# Editing a minibinder against a Streptomyces monooxygenase

Our target was an antibiotic biosynthesis monooxygenase from Streptomyces.

Target sequence: MIIVHGTTHVAPESRDAFLEEAKGTIALSLAEAGCMAYTCSEDITRPGTFHWIEEWADLETFNAHADAAHHLDFIRALADSTRIIRSAPPSGTYFDAEPLDAQRRAAMGFSISSAPGHIPS

Starting binder: MKLKVDKANRRLELENDENPAFSFEQTISYDSDDYLPSLIRYLLKLAFGADPDRVDALYEAVMAALS

Computed backbone of the complex, before any changes:
């Protein structure tokens, strides 16, 4: 049993494109072997914040989902501003070729925060 | 980015807040201790999948810290 709780924060101008991509991957995920739950809900107190609940029977079925083309495509759609722009409502000014890569992984840093105050050498 | 590994409670947490359009958090709960290495690699791929050498290096660092 693997349970995933996720939260995504979506800019207002990307919301409709995000919803369209999410509906597609939710439907395909629910059809996968070992998928017990796969939902996405908007937080009514925080517009643009979406809560994800997933439940997978075992590691094998979870790994198959992780490598599924539709899942990888959804992750790429979130990162690819060009694809999101094409999927959004027909107001091009929200989605003028502003590259998301300048903001993607800006920190490049990595930390382990829970197990140690110091990584053993 | 921040990865939290809670072996005692069988829980992983990832925070990725670098870009408002891509900021996300994930919590993974699991019921078998032997799932942990694969779930760590999954979260690292989710965060850094465009750089597989970095994913491998970070994976080895995390696993060494947990040993």
């Amino acid at each position: 049993m693997i349970i995933v709780h996720g939260t995504t924060h979506v800019a207002p101008e990307s919301r409709d494109a995000f919803l369209e991509e999410a509906k597609g991957t939710i439907a395909l995920s629910l059809a996968e072997a070992g998928c017990m739950a796969y939902t996405c809900s908007e937080d009514i107190t925080r517009p643009g914040t979406f809560h994800w609940i997933e439940e997978w029977a075992d590691l094998e079925t979870f790994n198959a989902h992780a490598d599924a083309a539709h899942h990888l495509d959804f992750i790429r759609a979130l990162a690819d501003s060009t694809r999101i722009i094409r999927s959004a409502p027909p107001s091009g000014t929200y989605f003028d070729a502003e590259p998301l890569d300048a903001q993607r992984r800006a920190a490049m840093g990595f930390s382990i925060s829970s197990a140690p105050g110091h990584i053993p050498s | 980015m921040k990865l939290k590994v809670d072996k005692a409670n069988r829980r992983l947490e990832l925070e990725n807040d670098e870009n408002p359009a891509f900021s996300f958090e994930q919590t993974i709960s699991y019921d078998s201790d032997d799932y942990l290495p694969s779930l760590i690699r999954y979260l690292l791929k989710l965060a850094f999948g465009a750089d597989p050498d970095r994913v491998d290096a970070l994976y080895e660092a995390v696993m060494a810290a947990l040993s």

Every structure and binding effect here is a model's prediction, presumably sensible but never measured.

## A21F, F24M and Y42F

We began with binder Ala21, which had no lasting contact, Phe24, against target Thr8, and Tyr42, against target Phe62 and Ala66. This candidate was predicted to bind far worse. Phe42 added target His71, but Phe21 and Met24 only grazed the surface. The binder shifted and lost contacts with target Val4 and Phe110, which may explain the decline.

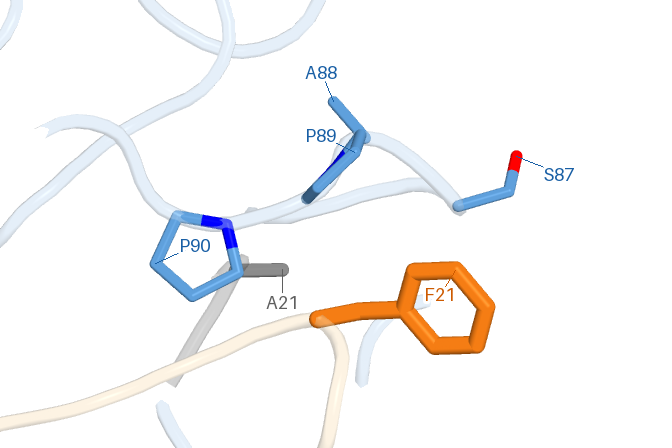
A21F near target Ser87 to Pro90, with the old binder overlaid on the new pose; old side chains are gray, new ones orange and target residues blue. Dashes in these pictures mark polar contacts in a single prediction; a bond that most other predictions lack is treated as absent in the text.

## M1F, Q26E and Y42M

In the parent sequence, still our starting binder, Met1 touched target Phe110, Gln26 met Val4, and Tyr42 met Phe62 and Ala66. Replacing them was expected to hurt badly. No reliable complex emerged, so we could only suspect the charge placed beside a nonpolar valine, or the lost ring at 42.

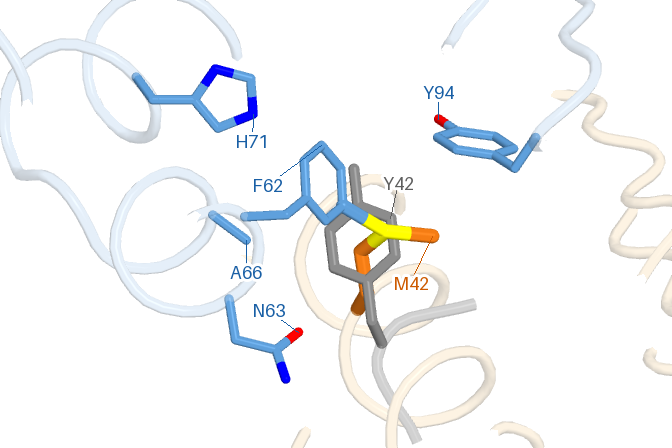
Y42M with target Phe62, Ala66 and His71.

## F22V, Q26F and K45Q

Binder Phe22 lay against target Leu78 and Gln26 against Val4, while Lys45 had no regular partner. Here the prediction was better binding, and this became the parent sequence.

In a shifted pose, Phe26 spanned target Val4, Gly6, Thr8 and Trp52. Val22 met Val10 and Ile84, Gln45 brushed Ile75, and binder Ala21 gained a backbone hydrogen bond to target Ala11. Glycine leaves room on a sheet for a neighboring ring, making Phe26 a plausible contributor, though it was never tested alone.

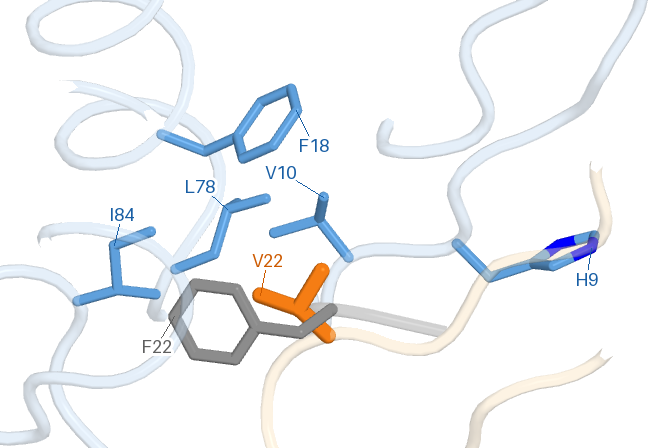
F22V with target Val10, Leu78 and Ile84, the old binder overlaid on the new pose.

## L3N, K4T and Y42H

Binder Leu3 made a backbone hydrogen bond to target Ser111, and Lys4 touched Ser113. Tyr42 sat against target Phe62, Ala66 and His71, hydrogen-bonding to the last. The candidate was predicted to bind much worse, and could not be placed with certainty. Swapping Leu3 and Tyr42 for more polar residues may have weakened the fold or the interface.

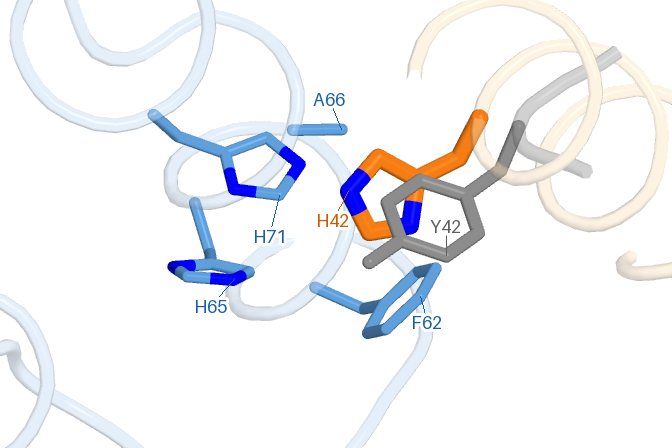
Y42H near target Phe62, Ala66 and His71, with the candidate overlaid on the parent's pose.

## F24H

Now consider a single edit, at the binder phenylalanine resting against target Thr8. It was expected to hurt greatly. His24 kept that contact and even added a hydrogen bond, but the binder moved, losing its links to target Ser111 and, through Ser38, Leu59. Perhaps the new bond did not repay the cost of shielding a polar ring from water.

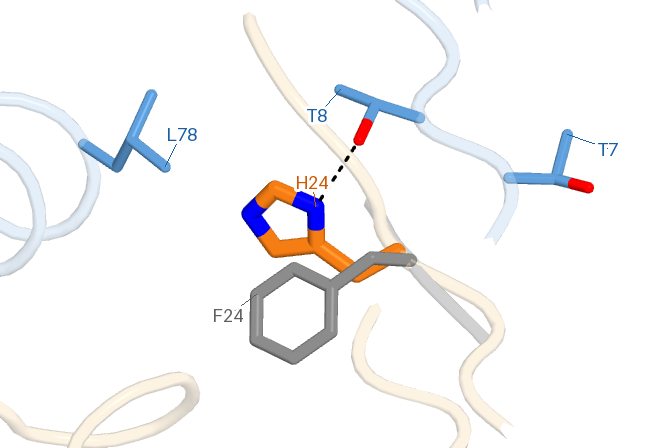
F24H beside target Thr7, Thr8 and Leu78.

## K7D, N19H and F24Y

Binder Lys7 had no stable contact, Asn19 hydrogen-bonded to the backbone of target Leu78, and Phe24 met Thr8. Predicted binding got worse. Asp7 stayed unengaged and Tyr24 kept Thr8, but His19 traded its hydrogen bond for contact with target Ala79. The Ser111 bond and binder Phe26's contact with target Val4 also went, and any of these losses could have mattered.

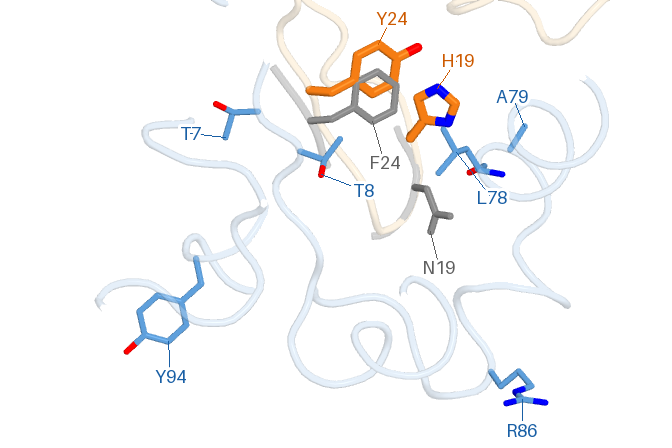
N19H and F24Y with target Thr8, Leu78 and Ala79.

## F26Y, R54F and L66M

Next came binder Phe26, in its site by target Gly6 and Trp52, Arg54, close to the like charge of target Arg105, and Leu66, with no lasting contact. Together, the edits were expected to hurt. Phe54 removed the repulsion while still touching Arg105, and Met66 remained free. Tyr26, however, lost target Thr8, suggesting that its hydroxyl fitted poorly.

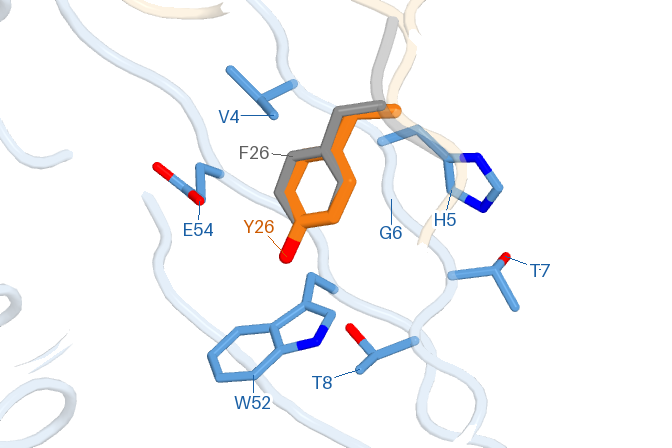
F26Y among target Val4, Gly6, Thr8 and Trp52.

## L58R

Binder Leu58, on the second helix, had touched target Phe110 at the start but had no regular partner in the parent sequence. Arginine was expected to help, and we carried it forward. It made no lasting contact either, while the binder shifted and lost its bond to target Ser111. The contacts did not explain this gain.

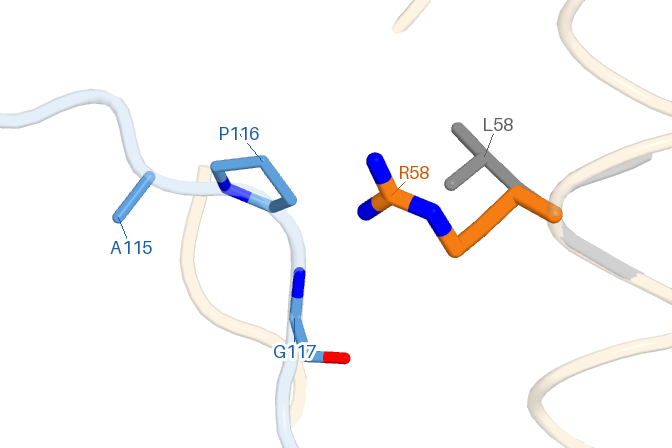
L58R near target Ala115, Pro116 and Gly117, the old binder overlaid on the new pose.

## S29Y, Y42F and S67A

Binder Ser29 paired with the backbone of target Ile3, Tyr42 still hydrogen-bonded to His71, and Ser67 was unengaged. This candidate was predicted to bind worse. The pose moved, with Tyr29 keeping the pairing and leaning against Ile3, and Ala67 still free. Phe42 kept its neighbors but could not make the hydrogen bond, one possible cost among these edits.

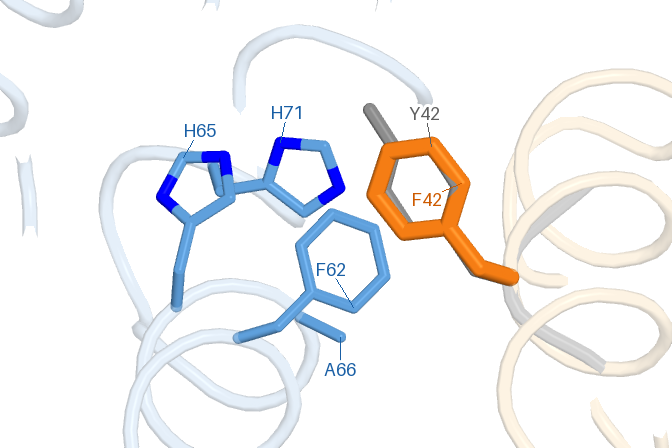
Y42F with target Phe62, Ala66 and His71, the old binder overlaid on the new pose.

## E18D, A21F and F24M

Binder Glu18 had no steady partner. Ala21 bonded to the backbone of target Ala11 and touched Ile84 and Arg86, while Phe24 met Thr8. The combination was predicted to bind better and became the parent sequence.

Phe21 kept the backbone bond and lay against target Ala11, Glu13 and Ile85. Met24 skimmed Thr7 and Thr8, and Asp18 stayed free. As the pose shifted, binder Val22 reached target Leu78 and Tyr42 lost its hydrogen bond. Recall that A21F and F24M appeared in our first candidate. The Ala11 pairing acquired since then may have positioned the ring usefully, although the accompanying edits differed too.

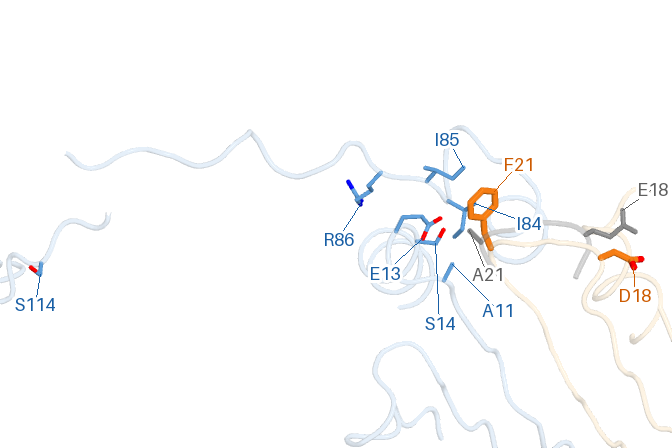
A21F and E18D with target Ala11, Glu13 and Ile85.

## Q45D

Binder Gln45 lightly touched target Ala66, Leu72 and Ile75. Aspartate alone was expected to hurt severely, and gave no dependable pose. A charge beside those nonpolar residues was probably costly, and aspartate also tends to weaken helices.

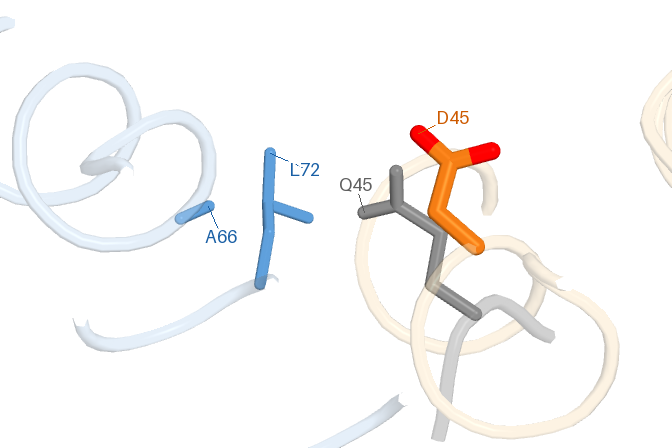
Q45D near target Ala66 and Leu72, with the candidate overlaid on the parent's pose.

## D31E

Binder Asp31 rested against target Met1 and hydrogen-bonded to its backbone through both main chain and side chain. Lengthening it gave worse predicted binding. Glu31 lost the main-chain bond, and the shifted binder lost contacts with target Leu78 and Leu59. The extra carbon apparently disturbed the spacing at the strand's end.

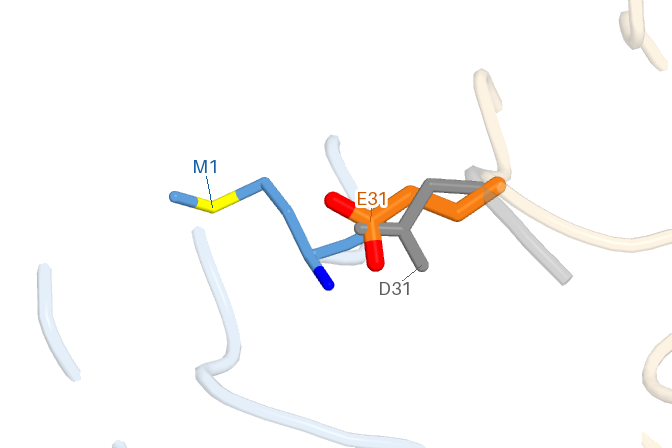
D31E at target Met1, the old binder overlaid on the new pose.

## S23T, S29I and D34Y

Binder Ser23 and Ser29 paired with the backbones of target His9 and Ile3, and Asp34 grazed Leu59. The candidate was predicted to bind far worse. Ile29 stayed paired and Tyr34 settled against Leu59, but Thr23 lost the His9 bond. The displaced binder also lost packing with target His5 and Leu78, so a loosened strand was a likely cause.

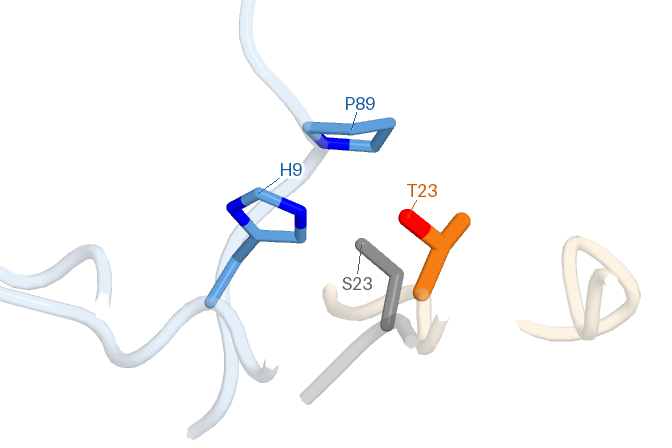
S23T near target His9 and Pro89, the old binder overlaid on the new pose.

## M24H

Binder Met24 made only light contact with target Thr7 and Thr8. Histidine here was expected to do substantial harm. It brushed those residues and Leu78, but the pose changed, breaking the hydrogen bonds from binder Asn19 and Phe21. Taken with F24H, this suggested that the position preferred a nonpolar side chain.

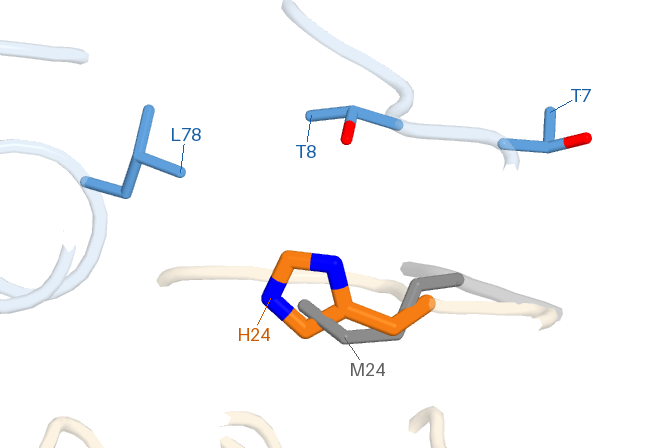
M24H with target Thr7, Thr8 and Leu78, the old binder overlaid on the new pose.

## Y42H

We returned to binder Tyr42, against target Phe62, Ala66 and His71. With histidine as the only edit, the candidate was predicted to bind worse. The same neighbors remained, so the smaller, more polar ring presumably covered them less well.

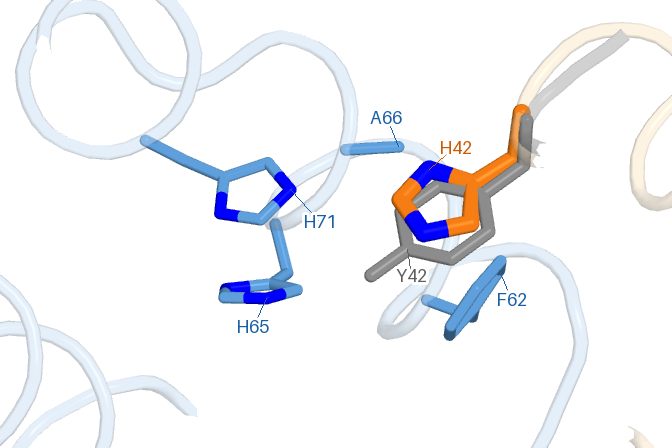
Y42H with target Phe62, Ala66 and His71.

## Y42F

This edit removed only the hydroxyl from binder Tyr42, in that same site. Predicted binding was essentially unchanged, and the parent sequence stayed. Phe42 kept all the contacts. Since the parent had already lost its hydrogen bond to target His71, the ring seemed to be what mattered.

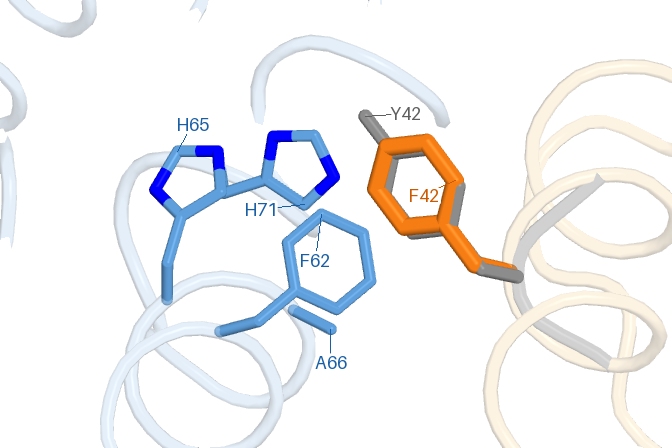
Y42F with target Phe62, Ala66 and His71.

## I28L, Y30L and L46F

Binder Ile28 met target Val4, Tyr30 skimmed Met1 and Ile2, and Leu46 lay against Ile75. These edits were expected to hurt heavily, and no trustworthy complex formed. The new side chains were all hydrophobic, so a mismatch in shape seemed plausible.

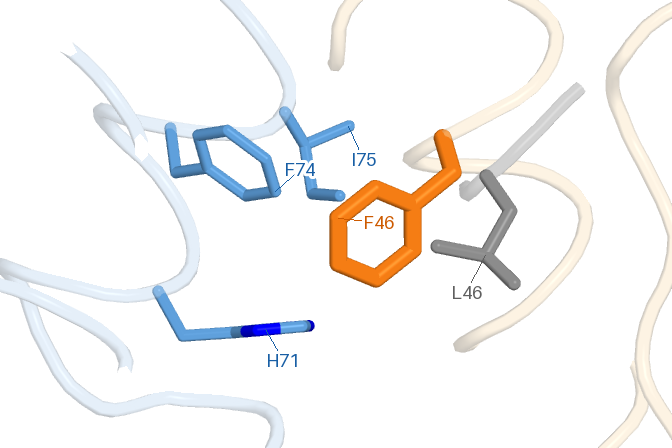
L46F near target His71, Phe74 and Ile75, with the candidate overlaid on the parent's pose.

## S23T, E25F and F26K

Binder Ser23 and Glu25 paired with target His9 and Thr7. Glu25 also hydrogen-bonded to His9, and Phe26 filled the site by target Trp52. Much worse binding was predicted, with no clear placement. Phenylalanine could not supply Glu25's side-chain bond, and lysine would bring charge into a largely nonpolar site, so either may have contributed.

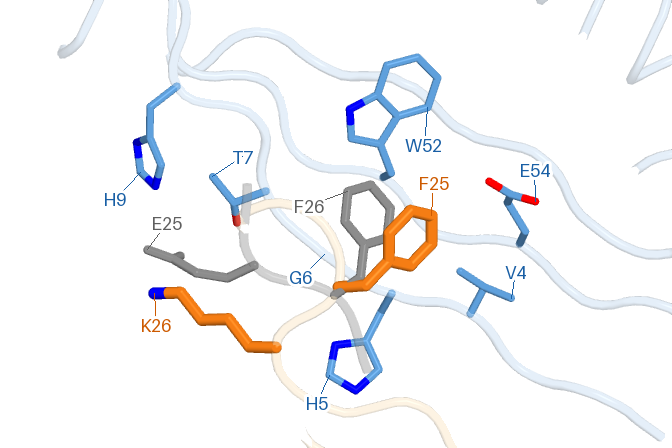
E25F and F26K near target Val4, His9 and Trp52, with the candidate overlaid on the parent's pose.

## What this target wants from a binder

The best design carried E18D, A21F, F22V, F24M, Q26F, K45Q and L58R. It had a confidently modelled interface and was predicted to bind far better than the start.

Final binder: MKLKVDKANRRLELENDDNPFVSMEFTISYDSDDYLPSLIRYLLQLAFGADPDRVDARYEAVMAALS

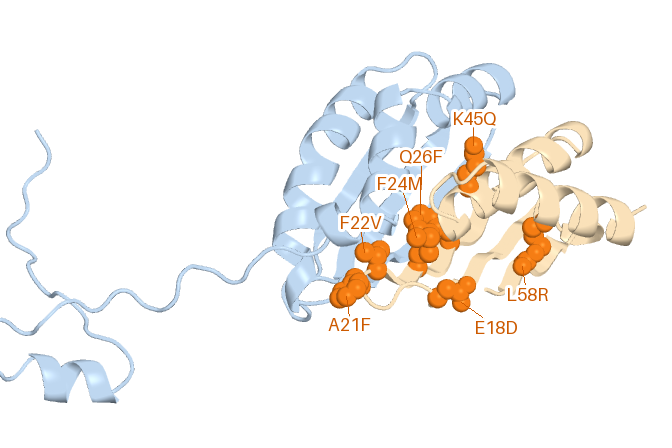
The final complex, with the target pale blue, the binder pale orange and the changed side chains as orange spheres.

The predictions favored a binder that extended the target's sheet. Binder positions 21, 23, 25, 27, 29 and 31 paired with the target backbone from Ala11 back to Met1. Side-chain hydrogen bonds added support, from binder Asn19 to target Leu78, Glu25 to His9, and Asp31 to Met1.

Along that stretch, they favored nonpolar binder residues: Phe21 by target Ile85, Val22 by Leu78, Phe26 over Gly6 and Trp52, Ile28 by Val4, and methionine or phenylalanine at 24. Several of these arrived in groups, so their individual worth remained uncertain.

On the binder's first helix, Tyr35, Ser38, Leu39 and Leu46 covered target Ile2, Leu59, Phe62 and Ile75. Position 42 did best with tyrosine or phenylalanine, and neutral glutamine suited 45. Arg58 was favored for reasons the contacts did not reveal.

Finally, the predictions argued against histidine at binder positions 24 and 42, aspartate at 45 and glutamate at 31. They gave little reason to accept a new local contact at the expense of the strand pairing.